Antibody Fv variants against a Streptomyces transporter

The target was a transporter from Streptomyces, possibly a single domain of it: MEYPYVEVQARNTDGSRATVTFQFAGGDLPVSEADIVTAVSERLAAVPGVTGVTATRHHVEQTPL

The starting Fv, numbered sequentially along each chain, was: VH: EVQLVESGGGLVQPGRSLRLSCTASGFTSPPPLMDWVRQAPGKGLEWVAEISKFGDTIHTEYAESVKGRFTISRDDSKSIVYLQMNSLRTEDTALYYCTRIGEPESEGESEHDLNVWGKGTTVTVSS VL: DIQMTQSPSSVSASVGDRVTITCRASQSVLNLLNWYQQKPGKAPKLLIYKATNLYSGVPSRFSGSGSGTDFTLTISSLQPEDFASYFCQQLASFVKTFGGGTKVEME

Predicted starting complex, target first:
């Protein structure tokens, strides 16, 4: 997956897990990356038995020497 | 009848180690996800650690206050979850519960196997 | 770790009173929040799961509301058996933090 990307992980009381990864390119539509993260997280949290949902943004920082 | 029974508590000096056991019985299969929660005398609840298993993959999580000192593990052949407590401190003094924290996976499903707590085992760390 | 701030720490109330207890999370925990009741010498009992769902066998005078960072447990008409301590717990992060607790006692 090319950086940056978002990873949303959910886990269930039965030990199972789900991971959603995506890139948000943006645009002129009034919807943000945070809006999408929230929607994905809420859908995963609605699955019966889900007990944890975390979202992480993955990116690369380059520091000049 | 599903049960969780803690054992292994006692009085120990600071810096010593203690191993707690949580024996699960009455479950149709070993619970995939189990937790330790502690309660100091007269205080609130503090989550300590979790162990989860899915297939061959095991995940553990720890409260910051115990990370590096405590290790949670499981032996599914014996239906036991362990908490190895090293470098004990006086602030670790508490009643330790093992529990299956969670919620029903579907509406109307039996809640008997979820959100089960033992009676706890007391750990006292005192010089 | 997500910090859970529970208030008040104690409340004195009489049978028949409406009691409201709040929890505030340091960041969103979605709806992944449980409420527990604990009586002296006993293990906690689940009251509400996923913020608003009444656990089986729990009286309908208990209700939960909220999402995100602000959550409320309400006892609509306090009964004698409701004098106890109450705790919230977030389950959104993999570190499952409890609130500090609220003791409901007879006045």
């Amino acid at each position: 997956m090319e950086y940056p990307y978002v990873e949303v992980q959910a886990r269930n009381t039965d030990g199972s897990r789900a991971t959603v990864t995506f890139q948000f390119a943006g645009g002129d539509l009034p919807v943000s990356e945070a809006d999408i993260v929230t929607a994905v997280s809420e859908r995963l949290a609605a699955v019966p038995g889900v007990t944890g949902v975390t979202a992480t943004r993955h990116h690369v920082e380059q520091t000049p020497l | 009848e599903v049960q969780l029974v803690e054992s292994g508590g006692g009085l120990v000096q600071p810096g010593r180690s203690l191993r707690l056991s949580c024996t699960a019985s009455g479950f149709t299969s070993p619970p995939p996800l189990m937790d330790w929660v502690r309660q100091a005398p007269g205080k609130g609840l503090e989550w300590v650690a979790e162990i989860s298993k899915f297939g061959d993959t095991i995940h553990t999580e720890y409260a910051e206050s115990v990370k590096g000192r405590f290790t949670i593990s499981r032996d599914d052949s014996k239906s036991i979850v362990y908490l190895q407590m090293n470098s004990l401190r006086t602030e670790d003094t508490a009643l330790y519960y093992c529990t299956r924290i969670g919620e029903p996976e579907s509406e109307g499903e039996s809640e008997h196997d979820l959100n089960v707590w033992g009676k706890g085992t007391t750990v006292t760390v005192s010089s | 770790d997500i910090q859970m701030t529970q208030s008040p720490s104690s409340v004195s109330a009489s049978v028949g009173d409406r009691v409201t207890i709040t929890c505030r999370a340091s960041q969103s925990v979605l709806n992944l929040l449980n409420w527990y009741q604990q009586k002296p010498g006993k293990a906690p009992k689940l009251l509400i799961y996923k913020a608003t769902n009444l656990y089986s066998g729990v009286p309908s005078r208990f209700s939960g509301s909220g999402s995100g960072t602000d959550f409320t447990l309400t006892i609509s008409s306090l009964q004698p058996e409701d004098f106890a301590s109450y705790f919230c717990q977030q389950l959104a992060s993999f570190v499952k933090t409890f609130g500090g607790g609220t003791k409901v006692e007879m006045e």

Nothing was assayed; all structures and effects on binding were predicted by a model.

Changing light-chain Leu30 to Ile, in CDR-L1, left predicted affinity about as it was. Leucine lay against target Ser41 and Val53, and isoleucine also reached target Glu42 and Ala45. The wider contact with the helix brought no clear benefit, so the parent sequence, the best design so far, kept leucine.

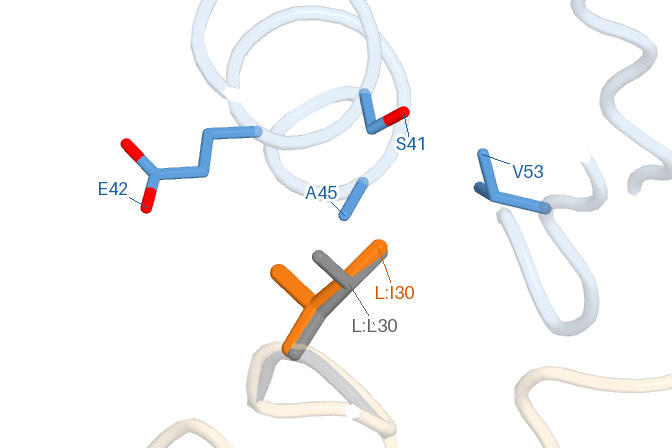
Light-chain Leu30 (gray) to Ile (orange), with target Ser41, Glu42, Ala45 and Val53 in blue. Only one of the repeated predictions is pictured each time, with dashes for its possible hydrogen bonds; the description keeps to bonds found in a majority of the models.

The change of heavy-chain Phe54 to Leu, in CDR-H2, decreased modelled affinity. The ring had rested on target Gly15 and Ser16, small strand residues that can leave room for a flat side chain. Leucine could not be placed reliably, leaving the structural cause uncertain, and phenylalanine stayed.

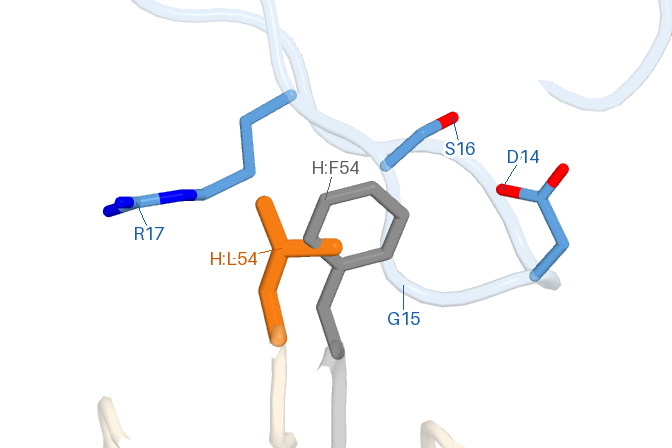
Heavy-chain Phe54 to Leu, with target Asp14, Gly15, Ser16 and Arg17.

For light-chain Ala92 to Met, in CDR-L3, computed affinity showed no real departure from the parent sequence. Both residues made a main-chain hydrogen bond with target Val53. Methionine added packing on that valine, as did light-chain Phe94, which also reached target Arg17, but light-chain Leu30 lost contact with the valine. These shifts may have cancelled out, and alanine was retained.

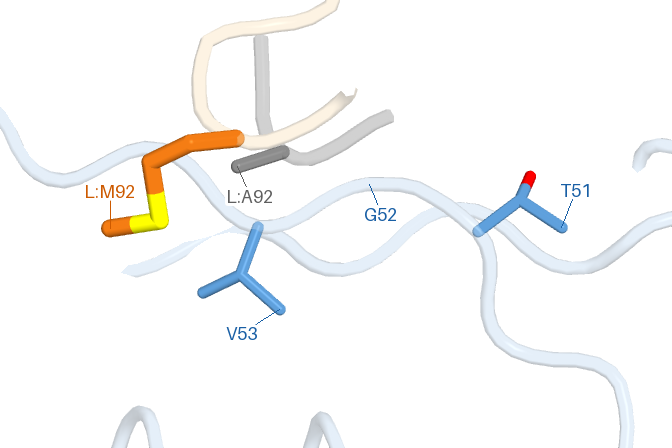
Light-chain Ala92 to Met, with target Thr51, Gly52 and Val53.

Predicted binding worsened with heavy-chain Glu50 to Tyr, in CDR-H2. Glutamate had formed a salt bridge with target Arg11, which a bulky, neutral tyrosine cannot reproduce. Loss of that pairing was a plausible cause, although the variant gave no dependable structure. The change was dropped.

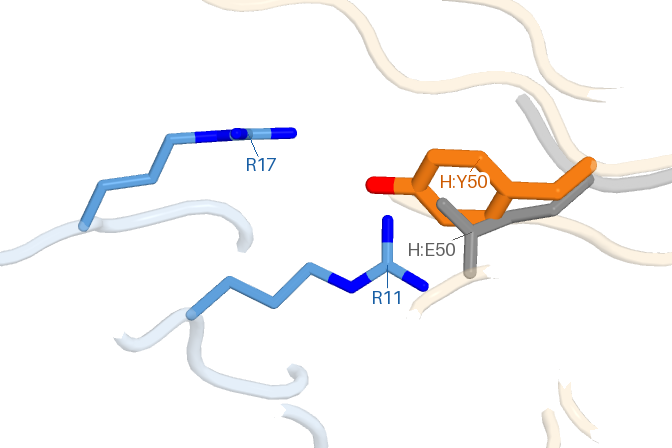
Heavy-chain Glu50 to Tyr, laid onto the parent's pose, with target Arg11 and Arg17.

The variant with light-chain Asn31 to Phe, in CDR-L1, had higher predicted affinity than the parent sequence. Asparagine had only grazed target Ala45, whereas phenylalanine covered target Ala45 and Ala46. These helical alanines offer a nonpolar patch that probably suited a ring better than a polar amide. Although light-chain Leu32 lost contact with target Gly52, this variant became the parent sequence.

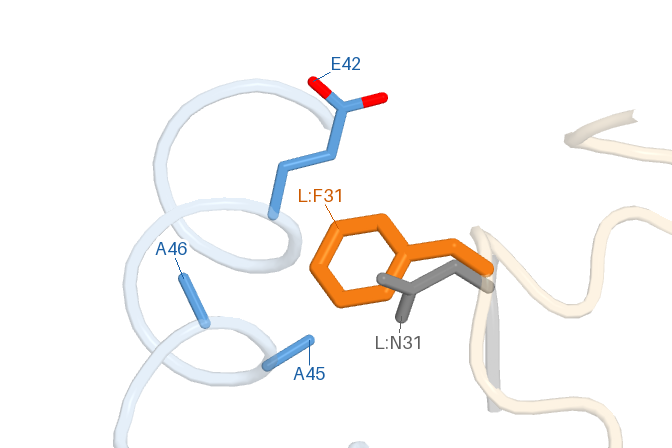
Light-chain Asn31 to Phe, with target Glu42, Ala45 and Ala46.

Changing heavy-chain Glu103 to Trp, in CDR-H3, was predicted to weaken affinity. Glutamate had sat against the target loop at Pro48 and Gly49. The large indole may have fitted this turn poorly or lacked suitable polar groups, but its position was too uncertain to tell. Glutamate was kept.

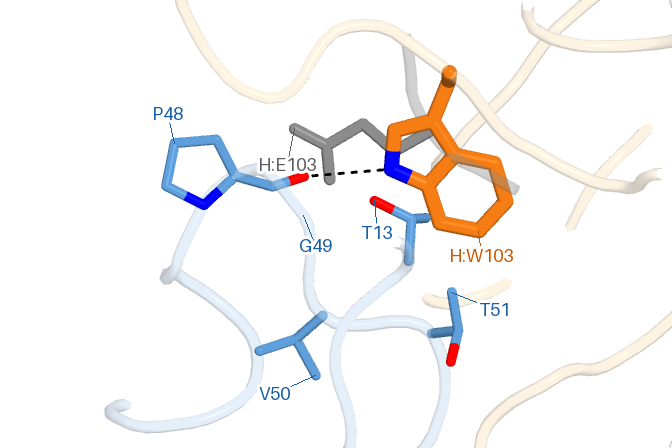
Heavy-chain Glu103 to Trp, with target Thr13, Pro48, Gly49, Val50 and Thr51.

The change of heavy-chain Phe54 to Asp did not appreciably alter modelled affinity. The ring lay along target Gly15, Ser16 and Arg17, which aspartate only brushed. A negative charge near that arginine might have offset the lost packing, a compensation unavailable to the leucine tried earlier. The parent sequence was unchanged.

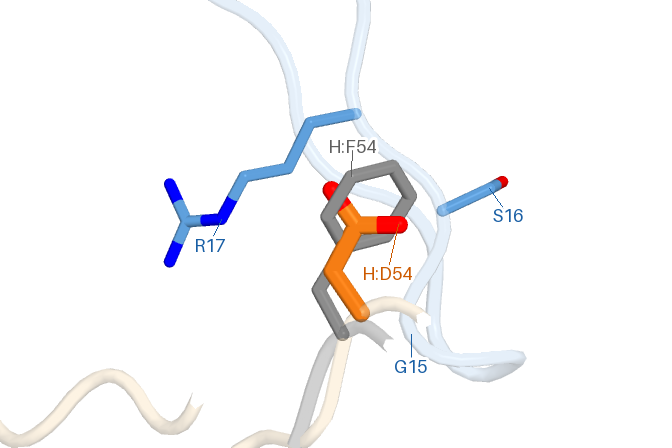
Heavy-chain Phe54 to Asp, with target Gly15, Ser16 and Arg17.

For light-chain Leu91 to Ile, in CDR-L3, computed affinity showed a large improvement over the parent sequence. Both isomers pressed against target Thr51 and made a main-chain hydrogen bond with target Gly52. Elsewhere, heavy-chain Leu33 gained contact with target Asn12. The contacts did not explain so large an effect, though isoleucine's preference for extended backbones may have steadied the pairing with the target strand. The change was carried forward.

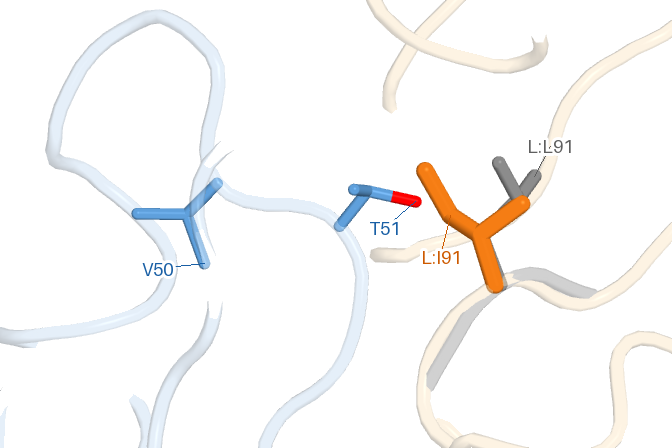
Light-chain Leu91 to Ile, with target Val50 and Thr51.

Predicted binding worsened with light-chain Phe31 to Met. The ring had spanned target Glu42, Ala45 and Ala46, while methionine reached only Ala45. Light-chain Leu30 gained contact with target Val53, and heavy-chain Leu33 lost target Asn12. Hydrophobicity alone appeared insufficient without the ring's breadth, and phenylalanine stayed.

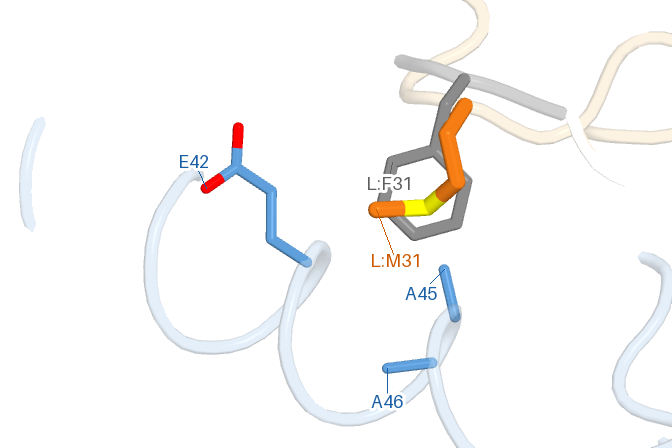
Light-chain Phe31 to Met, with target Glu42, Ala45 and Ala46.

The variant returning light-chain Phe31 to Asn had lower predicted affinity than the parent sequence. Coverage of the helix shrank to a glancing contact with target Ala45. Light-chain Leu30 gained target Val53, but packing against target Arg11, Asn12 and Thr51 was reduced elsewhere. This again suggested that the helix preferred a broad nonpolar face, and the reversion was discarded.

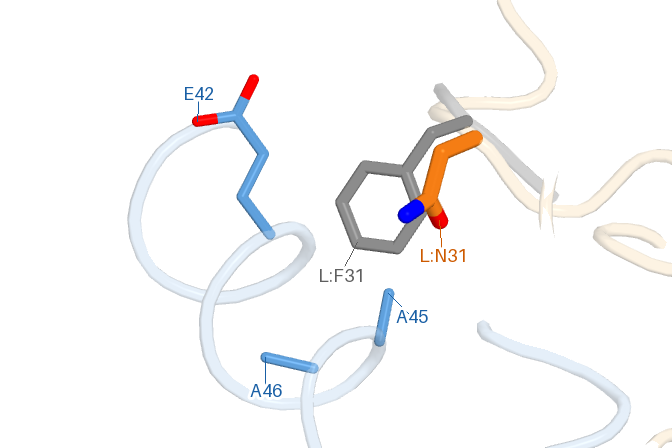
Light-chain Phe31 to Asn, with target Glu42, Ala45 and Ala46.

Changing heavy-chain Pro32 to Ser, in CDR-H1, weakened computed affinity. Proline had fitted against target Asp14 and Gly15, whereas serine merely skimmed these and target Thr13. Neighbouring heavy-chain Leu33 also lost target Asn12. Proline probably supplied both a packing surface and loop rigidity, and it was retained.

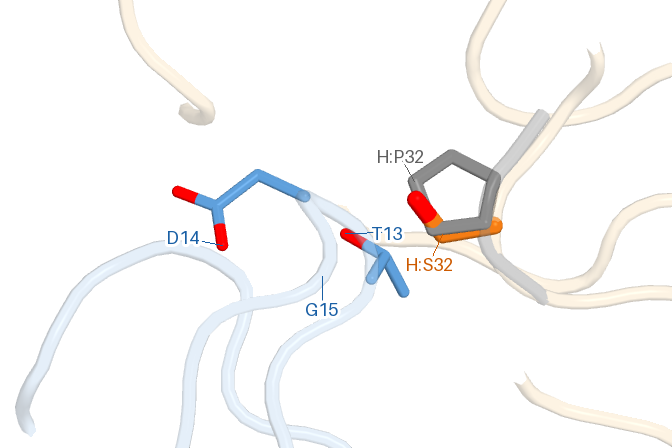
Heavy-chain Pro32 to Ser, with target Thr13, Asp14 and Gly15.

The change of light-chain Ala92 to Lys increased modelled affinity. Lysine preserved the main-chain pairing with target Val53, lay against that residue and added a side-chain hydrogen bond to its backbone. Light-chain Leu30 gained target Glu42, while heavy-chain Leu33 lost target Asn12. Since methionine had packed here without benefit, albeit in an earlier parent, the amino group was the likelier source of the gain. This variant became the parent sequence.

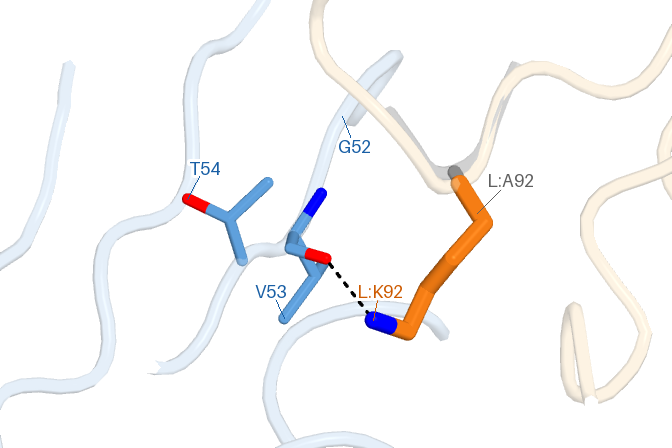
Light-chain Ala92 to Lys, with target Gly52, Val53 and Thr54.

For light-chain Leu30 to Phe, predicted affinity declined from the parent sequence. Either side chain contacted target Ser41 and Glu42, but with phenylalanine the side chain of light-chain Lys92 lost its hydrogen bond to target Val53. The ring may have crowded a site that had earlier tolerated the smaller isoleucine. Leucine was kept.

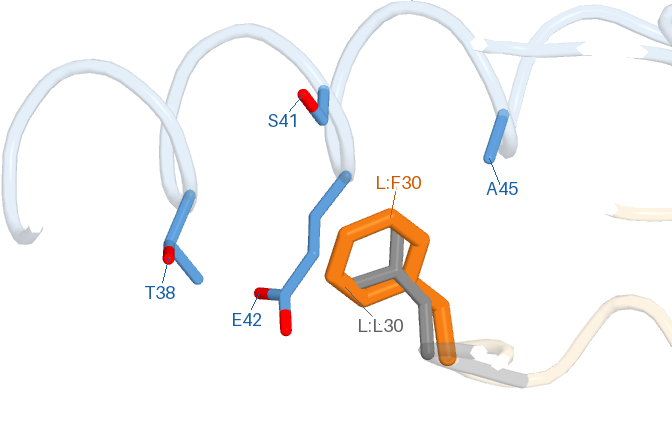
Light-chain Leu30 to Phe, with target Thr38, Ser41, Glu42 and Ala45.

Predicted binding worsened sharply with light-chain Leu32 to Gly, in CDR-L1. Leucine had bridged target Ala45 on the helix and target Val53 on the strand. Glycine probably emptied this hydrophobic junction and loosened the loop, although no trustworthy structure was available to show it. The change was not adopted.

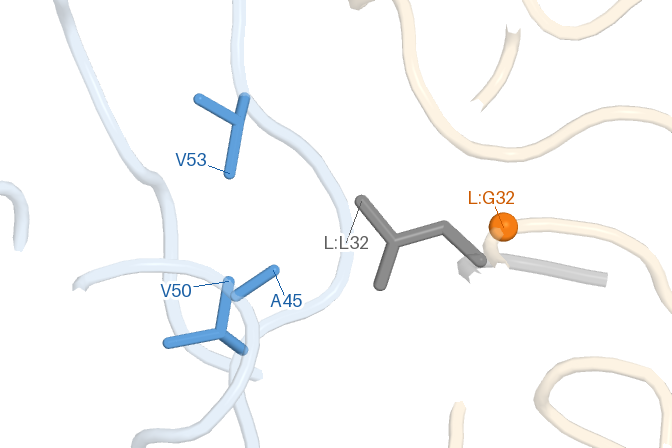
Light-chain Leu32 to Gly, with target Ala45, Val50 and Val53.

The variant with heavy-chain Glu103 to Met had lower modelled affinity than the parent sequence. Glutamate had contacted target Pro48 and Gly49 and hydrogen-bonded to the latter's backbone; methionine lay against target Gly49 and Thr51 without that bond. Target Arg11 also switched its salt bridge from heavy-chain Glu61 to heavy-chain Glu50 and lost contact with heavy-chain His59. Together with the tryptophan result, this suggested that the target loop preferred a good hydrogen-bond acceptor. Glutamate stayed.

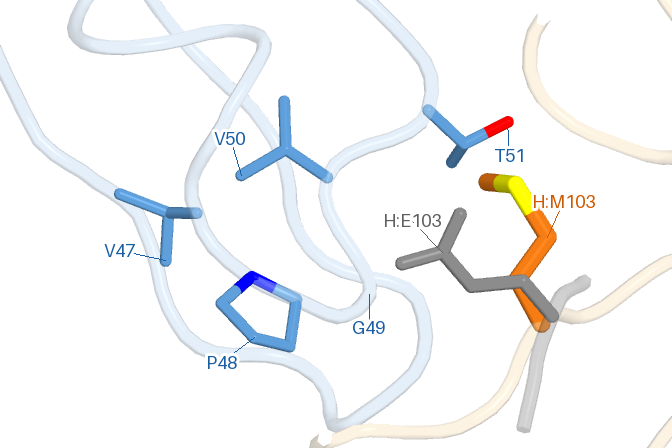
Heavy-chain Glu103 to Met, with target Val47, Pro48, Gly49, Val50 and Thr51.

Changing light-chain Lys96 to Leu, in CDR-L3, was predicted to weaken affinity. Lysine had reached target Thr51, whereas leucine made no consistent contact. Target Arg11 changed partners as in the preceding variant, and light-chain Leu30 lost target Glu42. Lysine's length may have mattered more than its closeness to the like-charged target Arg11 in the starting design, and it was retained.

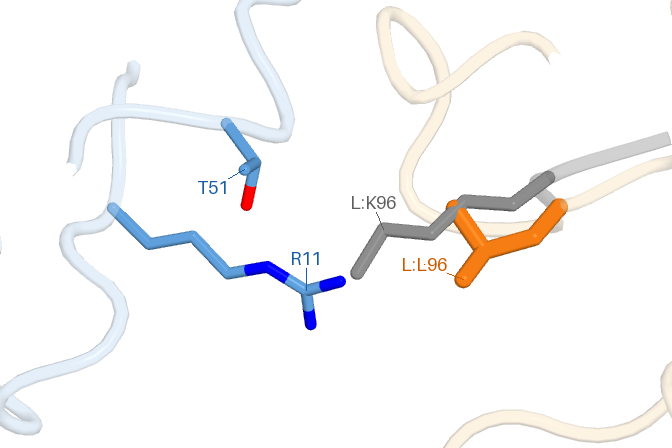
Light-chain Lys96 to Leu, with target Arg11 and Thr51.

The best design combined light-chain Asn31 to Phe, Leu91 to Ile and Ala92 to Lys. It was predicted to bind far better than the start, with moderate confidence in the modelled interface.

Its sequence was: VH: EVQLVESGGGLVQPGRSLRLSCTASGFTSPPPLMDWVRQAPGKGLEWVAEISKFGDTIHTEYAESVKGRFTISRDDSKSIVYLQMNSLRTEDTALYYCTRIGEPESEGESEHDLNVWGKGTTVTVSS VL: DIQMTQSPSSVSASVGDRVTITCRASQSVLFLLNWYQQKPGKAPKLLIYKATNLYSGVPSRFSGSGSGTDFTLTISSLQPEDFASYFCQQIKSFVKTFGGGTKVEME

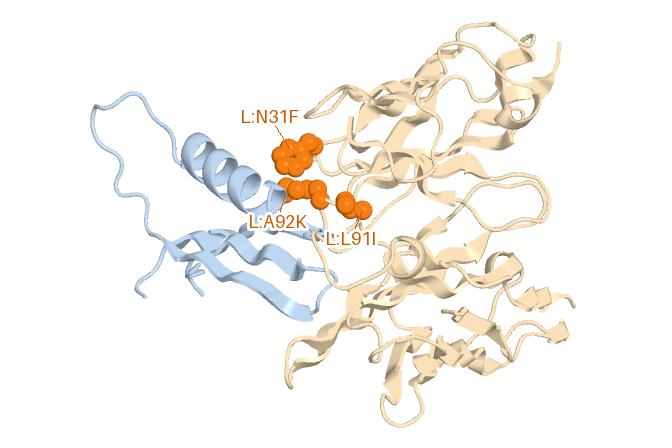
The final complex, with the target pale blue, the binder pale orange and side chains differing from the start as orange spheres.

Overall, the predictions favored a light chain that covered the target helix and paired with the strand at target Thr51 to Val53. Against the helix, this meant an aromatic ring at light-chain 31, a medium aliphatic residue at light-chain 30 and a bridging leucine at light-chain 32. Along the strand, they favored isoleucine at light-chain 91, a long hydrogen-bond donor at light-chain 92 and lysine at light-chain 96. Light-chain Lys50 and Phe94 also contributed contacts but were never varied.

In the heavy chain, the predictions favored Pro32 against target Asp14 and Gly15, Glu103 beside target Gly49, and acidic residues near target Arg11. Heavy-chain 54 accepted phenylalanine or aspartate, but leucine fared worse. The changes to avoid were removing the side chain at light-chain 32, giving up the ring at light-chain 31, adding a ring at light-chain 30, and placing uncharged, largely hydrophobic residues at heavy-chain 50, heavy-chain 103 or light-chain 96.